# Minibinder variants against GrpE

The target was protein GrpE from Methanocella.

Target sequence: MDTVEQGEKENMTEPKAEDTAKPGDDELALARKQAEEYKTLAMYLKADLENYKKRAAREREEFARSANESLIMDLLDVYENLERALITARNSDDSMAKGLEMIYSSMKAALEKHGLKPIKTVGEKFDPYLHEAVMQAVDNDHEEDTILEEIQRGYTLNMKVIRCAKVKVSKRGE

Starting binder sequence: EEDPDDALRRALEELLRFRRRYPGSDAFVAEFFLPLLDALLASASGSSSSSARRRRAIARYFRDEFLRPVDDDDDDDD

Modelled complex:
């Protein structure tokens, strides 16, 4: 039966056997021996850490493959706060704006890669399965029920509506 | 109206909360969390204004939170 390295820890000598050293030299030699034993124990702990890292990397890949609606909904909070930070930084001409734009674009690409898509609004025909009309305005330049403005962005995830878009729609004057 | 520091701080807090809620999300979260900290620090670089000091404090706090050694073992009761 092979001896596994985990069992080697218990083979560490209690620092009590010192064969040949003088009393003062015995203390120094014992301290060096203990330091060497602690160094070996640190190597085992490092190996355990590397195993945790491998597991975490595998779990990251499984996480990316198993994204679901509730996970994506939780990410929307991050995504929208990031978008708000970007818009605010642009409006105040803040030096963070360019860095925020790059990060926002990266998160957008990652979310879209996993099937998140914004619901199209302005210029589209109102569709009660995709949109919620929260405002109406008289506008004789468009067909009735044309979306004039997006009030809140909605999203689909893999063709499923996870949040309707809130919109302002046209109404014919009569 | 919210300033960009408040919105960004909230985004950072939510990324940390997301990481805790979804095991295995560390690398995904890091792709956004760490560059956001870098953007904060870059915007404060070379300045001694109160705004720059606040941004450095925000970045330091969140960097420490993200890099805190986490034997995120399943023994915790949270």
């Amino acid at each position: 039966m092979d001896t596994v390295e985990q069992g080697e820890k218990e083979n560490m000598t209690e620092p009590k056997a010192e064969d040949t050293a003088k009393p003062g030299d015995d203390e120094l030699a014992l301290a060096r021996k203990q330091a060497e034993e602690y160094k070996t124990l640190a190597m085992y702990l490092k190996a355990d850490l590397e195993n945790y890292k491998k597991r975490a990397a595998r779990e990251r890949e499984e996480f990316a493959r198993s994204a679901n609606e509730s996970l994506i909904m939780d990410l929307l909070d991050v995504y929208e706060n990031l978008e708000r930070a970007l818009i605010t930084a642009r409006n105040s001409d803040d030096s963070m704006a360019k860095g925020l734009e790059m990060i926002y674009s990266s998160m957008k690409a990652a979310l879209e890669k996993h099937g998140l898509k914004p619901i199209k609004t302005v210029g589209e025909k109102f569709d009660p399965y995709l949109h919620e009309a929260v405002m109406q305005a008289v506008d004789n330049d468009h067909e009735e029920d044309t979306i004039l403005e997006e009030i809140q962005r909605g999203y689909t995830l893999n063709m499923k509506v996870i949040r309707c878009a809130k919109v302002k729609v046209s109404k014919r004057g009569e | 109206e919210e300033d960009p520091d408040d919105a960004l701080r909230r985004a950072l807090e939510e990324l940390l909360r997301f990481r805790r809620r979804y095991p295995g999300s560390d690398a995904f979260v890091a792709e956004f969390f760490l560059p956001l900290l870098d953007a904060l620090l870059a915007s404060a670089s070379g300045s001694s204004s109160s705004s720059a000091r606040r941004r450095r404090a925000i970045a330091r706090y969140f960097r420490d939170e993200f890099l805190r050694p986490v034997d995120d073992d399943d023994d915790d009761d949270d």

All structures and outcomes below were computed, not measured by experiment.

## p.Leu8Phe and p.Leu15Lys

The starting design served as the first template, the best design so far. In its helix 1, Leu8 touched target Met96 and Leu100, and Leu15 touched target Val78.

Predicted affinity for the pair was severely compromised, and neither change was kept. The variant could not be placed reliably on the target. Crowding at position 8 or charge beside nonpolar Val78 may have been responsible.

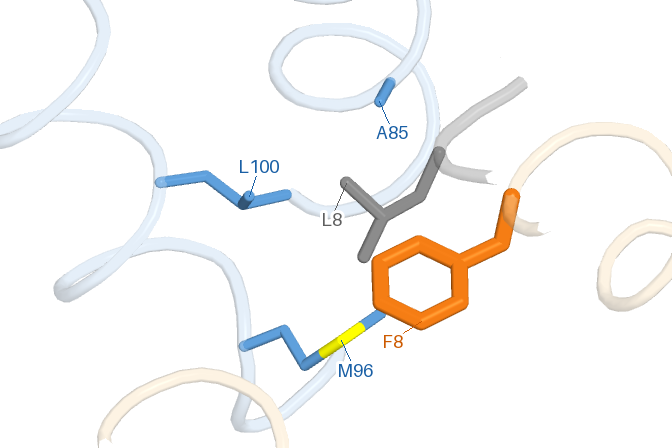
p.Leu8Phe laid onto the template's pose, with the old side chain gray, the new one orange, and target Ala85, Met96 and Leu100 blue. Throughout, dashed lines are the polar contacts of just the one model drawn; the text goes by what most predictions agree on, which may be fewer bonds.

## p.Glu2Phe and p.Phe18Thr

Binder Glu2, in the opening loop, grazed target Arg84 and Thr88. Phe18, in helix 1, lay against target Phe63, Leu71, Asp74 and Leu75.

The computed binding call was weaker than for the template, which was retained. Phe2 met target Arg84 and Ala85, but Thr18 kept only Leu71. Threonine was probably too small and polar for this patch, although its effect was not isolated.

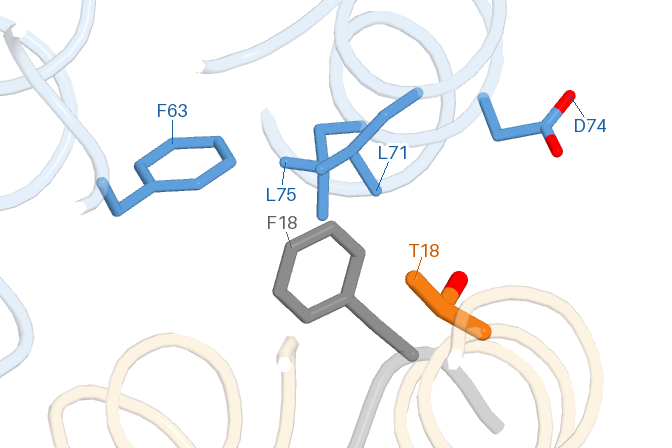
p.Phe18Thr with target Phe63, Leu71, Asp74 and Leu75.

## p.Ala39Leu

Ala39, in binder helix 2, only just reached target Met96.

Next to the template, this variant was predicted to bind better, and it was carried forward. Leu39 rested against target Met96, Gly99 and Leu100, likely filling hydrophobic space left open beside the glycine. Binder Arg55 also switched its salt bridge from target Asp94 to Asp93.

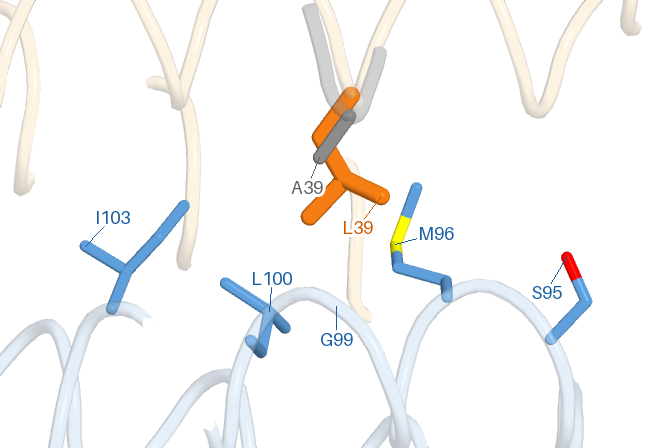
p.Ala39Leu with target Met96, Gly99, Leu100 and Ile103.

## p.Asp5Glu and p.Phe18Leu

In binder helix 1, Asp5 had no lasting contact, while Phe18 touched target Leu71, Asp74 and Leu75.

Predicted affinity was essentially unaltered, so the template stayed. Glu5 brushed target Met96, and Leu18 kept the partners of the phenylalanine. This suggested that position 18 needed hydrophobic bulk more than an aromatic ring.

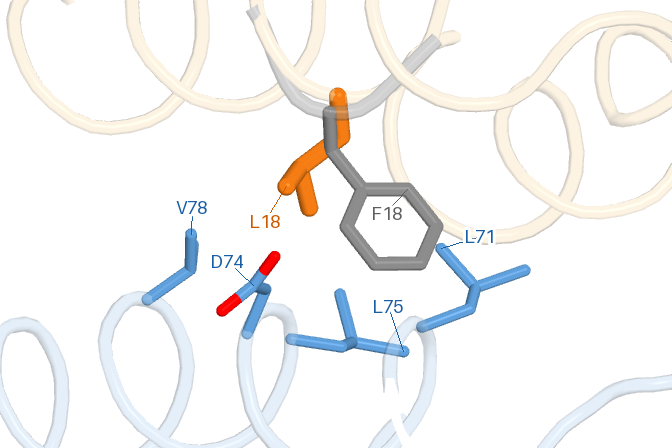
p.Phe18Leu with target Leu71, Asp74, Leu75 and Val78, the old binder laid onto the new pose.

## p.Phe18Tyr

This change added a hydroxyl to binder Phe18, whose ring sat against target Leu71, Asp74 and Leu75.

The computed call was greatly weakened binding relative to the template, and the change was dropped. Tyr18 kept Asp74 and Leu75 but lost Leu71, and binder Ala11 lost target Asn81. These modest losses hardly explained so large an effect; burying a polar hydroxyl near leucines may have been costly.

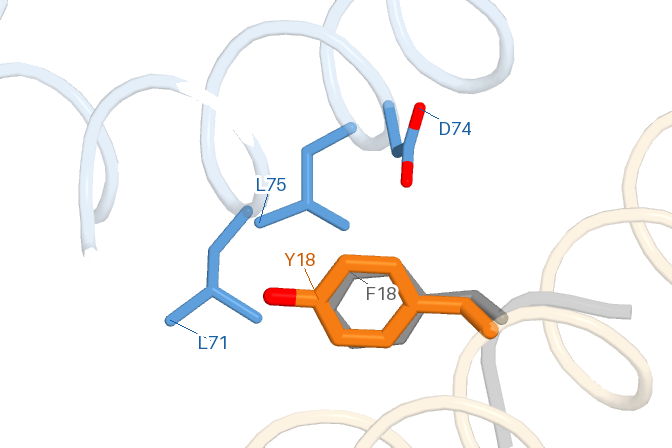
p.Phe18Tyr with target Leu71, Asp74 and Leu75.

## p.Leu15Glu

Leu15, in binder helix 1, leaned on target Val78.

Compared with the template, the variant was expected to bind worse and was set aside. Glu15 still reached Val78, while binder Pro4 lost target Ala89. A carboxylate beside valine probably shed water without gaining a polar partner, a penalty that could also have applied to the earlier lysine.

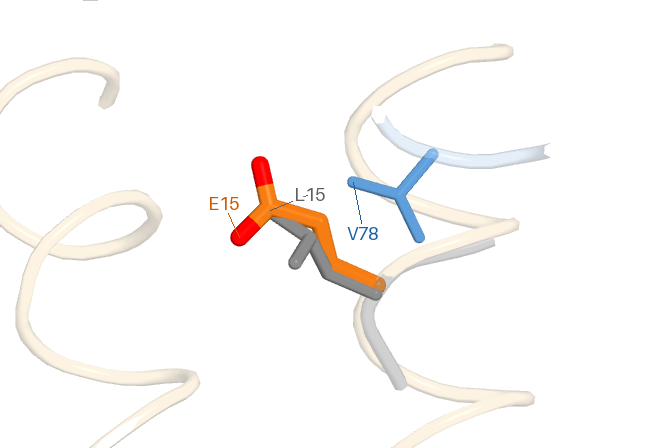
p.Leu15Glu with target Val78, the old binder laid onto the new pose.

## p.Tyr22Trp

Binder Tyr22, in the loop after helix 1, touched target Leu71 and Asp74 and hydrogen-bonded to the latter.

Modelled affinity for p.Tyr22Trp was about the same, and tyrosine was retained. Trp22 lay against target Ser70 and Leu71 and still bonded to Asp74. Either aromatic hydrogen-bond donor apparently suited this site.

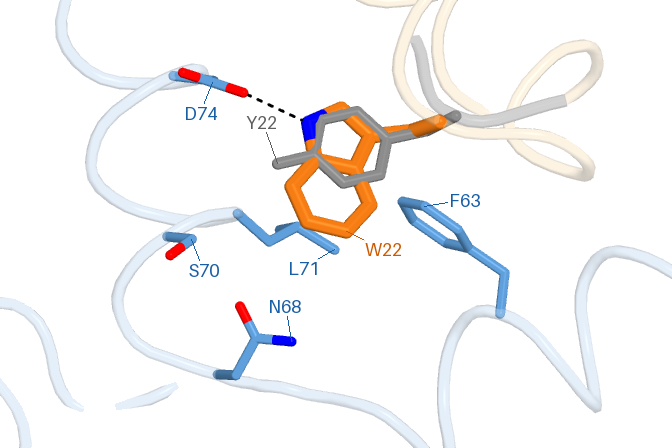
p.Tyr22Trp with target Ser70, Leu71 and Asp74, the old binder laid onto the new pose.

## p.Phe32Asp and p.Leu36Ile

In binder helix 2, Phe32 covered target Ser106 and Met107, and Leu36 touched target Leu82 and Ile103.

Binding was predicted to be far weaker than the template's, and both changes were discarded. No dependable complex emerged to show new contacts. Replacing a large ring with a short, charged group beside methionine seemed the likelier cause, though isoleucine could have contributed.

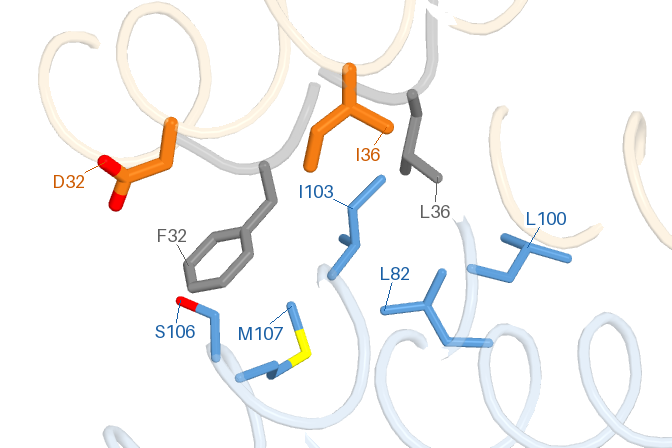
p.Phe32Asp and p.Leu36Ile laid onto the template's pose, with target Leu82, Ile103, Ser106 and Met107.

## p.Leu8Ile and p.Ala11Val

In the template's helix 1, Leu8 contacted target Met96, and Ala11 contacted target Asn81 and Leu82.

Next to the template, this variant bound better in the prediction, and both changes were adopted. Ile8 reached target Leu100 as well as Met96, and Val11 kept the alanine's partners. Binder Glu14 also moved away from the like charge of target Asp77. Snugger nonpolar packing and less repulsion were plausible reasons, but neither change could be credited alone.

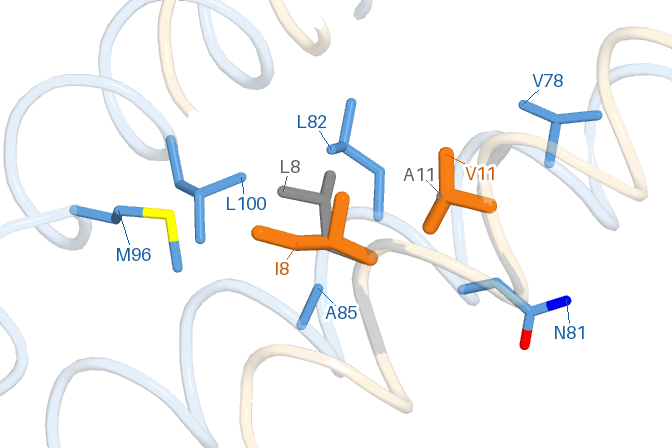
p.Leu8Ile and p.Ala11Val with target Asn81, Leu82, Met96 and Leu100, the old binder laid onto the new pose.

## p.Glu14Gln and p.Phe66Met

Binder Glu14, in helix 1, skimmed target Val78 and Asn81. Phe66, in helix 3, touched target Tyr52.

Predicted affinity for the pair was roughly unaltered, and neither was kept. Gln14 settled against Val78 and Asn81 and hydrogen-bonded to Asn81, whereas Met66 made no stable contact. Gain and loss may have cancelled, or both may have mattered little.

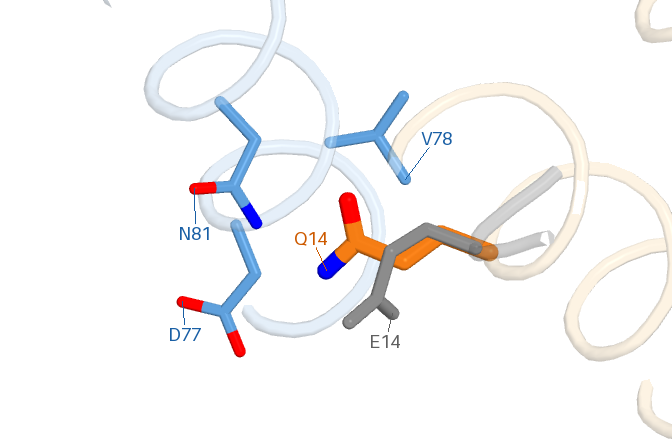
p.Glu14Gln with target Asp77, Val78 and Asn81.

## p.Pro4Ala and p.Ala7Ile

Early in binder helix 1, Pro4 touched target Thr88, Ala89 and Asp94, and Ala7 touched target Ala85.

The computed binding call was improved, and this variant became the template. Ala4 kept Thr88 and Ala89, while Ile7 spanned target Asn81, Arg84 and Ala85. The pose shifted: binder Glu14 gained a hydrogen bond to Asn81, while binder Val11 and Phe66 lost target Leu82 and Tyr52, respectively. Broader coverage by isoleucine may have helped, but could not be separated from removal of the proline.

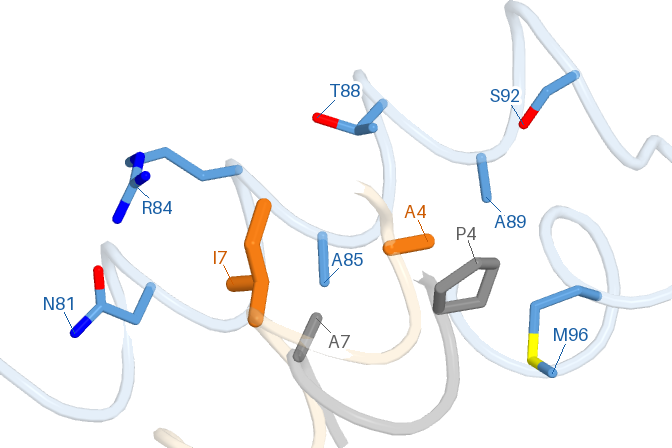
p.Pro4Ala and p.Ala7Ile with target Asn81, Arg84, Ala85, Thr88 and Ala89.

## p.Val11Ala and p.Leu39Ala

Both changes restored starting residues. Binder Val11 had touched target Asn81, and binder Leu39 had touched target Met96, Gly99 and Leu100.

Against the template, the variant was predicted to bind worse and was not kept. Ala11 had only a glancing contact with Asn81, as did Ala39 with Met96. Lost packing was the likely cause, consistent with the earlier gain from Leu39 alone; the share due to position 11 remained unknown.

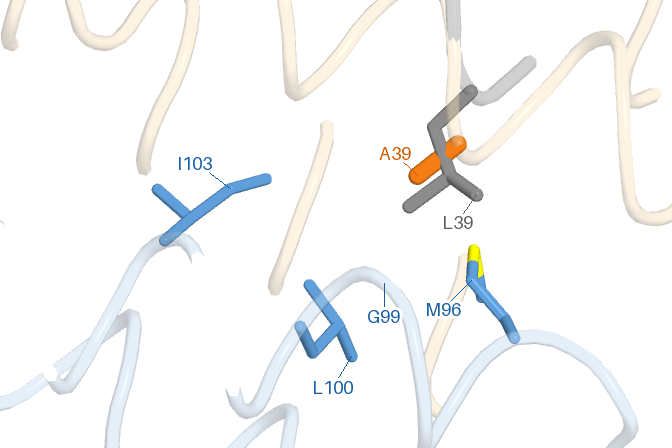
p.Leu39Ala with target Met96, Gly99, Leu100 and Ile103.

## p.Glu31Arg and p.Leu34Phe

In binder helix 2, Glu31 grazed target Lys53, and Leu34 rested on target Leu49.

Modelled affinity was about unaltered, leaving the template in place. Arg31 brushed target Ser106 and Ala110, and Phe34 spread over target Leu45, Asp48, Leu49 and Tyr52. The contacts did not explain why this wider coverage brought no benefit.

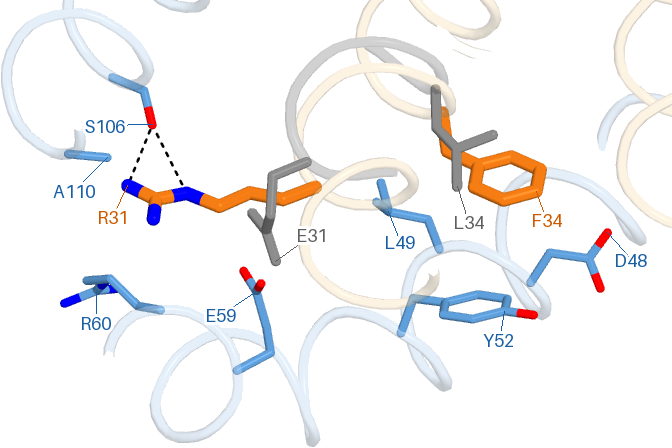
p.Glu31Arg and p.Leu34Phe with target Asp48, Leu49, Tyr52, Ser106 and Ala110.

## p.Val11Glu

Val11, midway along binder helix 1, sat against target Asn81.

The computed call was sharply weakened binding relative to the template, so valine stayed. Glu11 lay against target Val78 and Leu82, probably burying its charge among nonpolar groups. Binder Ile7 also lost target Asn81 and Arg84, and binder Glu14 lost its hydrogen bond to Asn81.

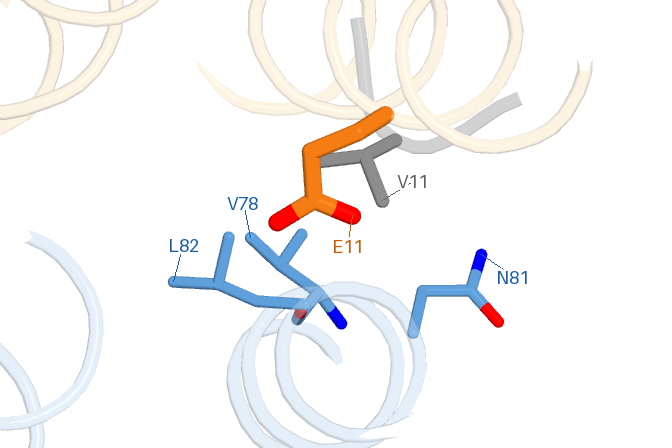
p.Val11Glu with target Val78, Asn81 and Leu82.

## p.Tyr22Ile and p.Arg60His

Binder Tyr22 touched target Leu71 and Asp74 and hydrogen-bonded to Asp74 and the backbone of target Ser70. Arg60, in binder helix 3, had no persistent target contact.

Next to the template, this variant was expected to bind worse, and it was dropped. Ile22 kept only Leu71, and His60 remained unengaged. Since tryptophan had been tolerated, losing the ring and its hydrogen bonding was the likelier cause, though this was not tested alone.

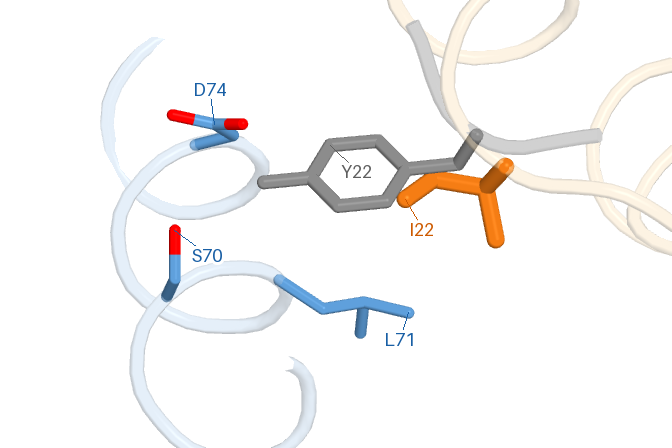
p.Tyr22Ile with target Ser70, Leu71 and Asp74.

## The resulting design

The best design carried p.Pro4Ala, p.Ala7Ile, p.Leu8Ile, p.Ala11Val and p.Ala39Leu. It was predicted to bind far better than the start, with a confidently modelled interface.

Final binder sequence: EEDADDIIRRVLEELLRFRRRYPGSDAFVAEFFLPLLDLLLASASGSSSSSARRRRAIARYFRDEFLRPVDDDDDDDD

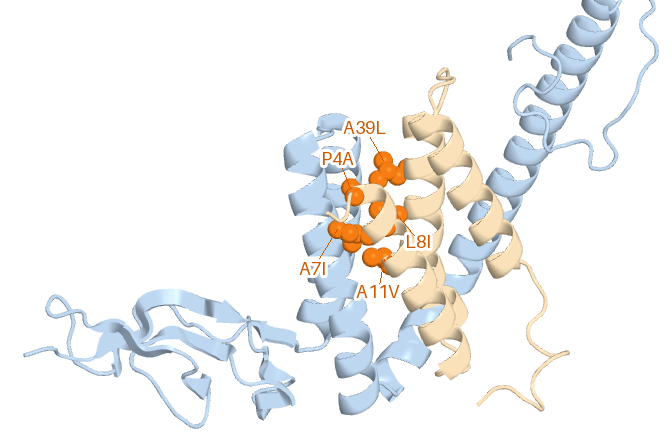
The whole final complex, with the target pale blue, the binder pale orange and side chains that differ from the start as orange spheres.

## What the predictions favored

The predictions favored nonpolar faces on binder helices 1 and 2, fitted to the target surface between Leu71 and Met107. Binder Leu39, over target Met96, Gly99 and Leu100, was the only gain isolated to one change. Binder Ile8 with Val11, and Ala4 with Ile7, were favored as pairs.

Binder position 18 suited a sizeable hydrophobic residue, phenylalanine or leucine, and position 22 an aromatic hydrogen-bond donor facing target Asp74. Binder Leu15, Phe28, Phe32, Pro35 and Leu36 supplied further nonpolar contact. Salt bridges, including binder Arg21 to target Asp74 and binder Arg55 to target Asp93, were present but untested.

The predictions argued against charge at binder positions 11 and 15, and probably 32, and against tyrosine at 18. Paired changes also cast doubt on threonine at 18 and isoleucine at 22. Extra contacts at positions 14 and 34, each made alongside another change, brought no predicted gain, suggesting that matching the target's local chemistry mattered more than simply touching more of it.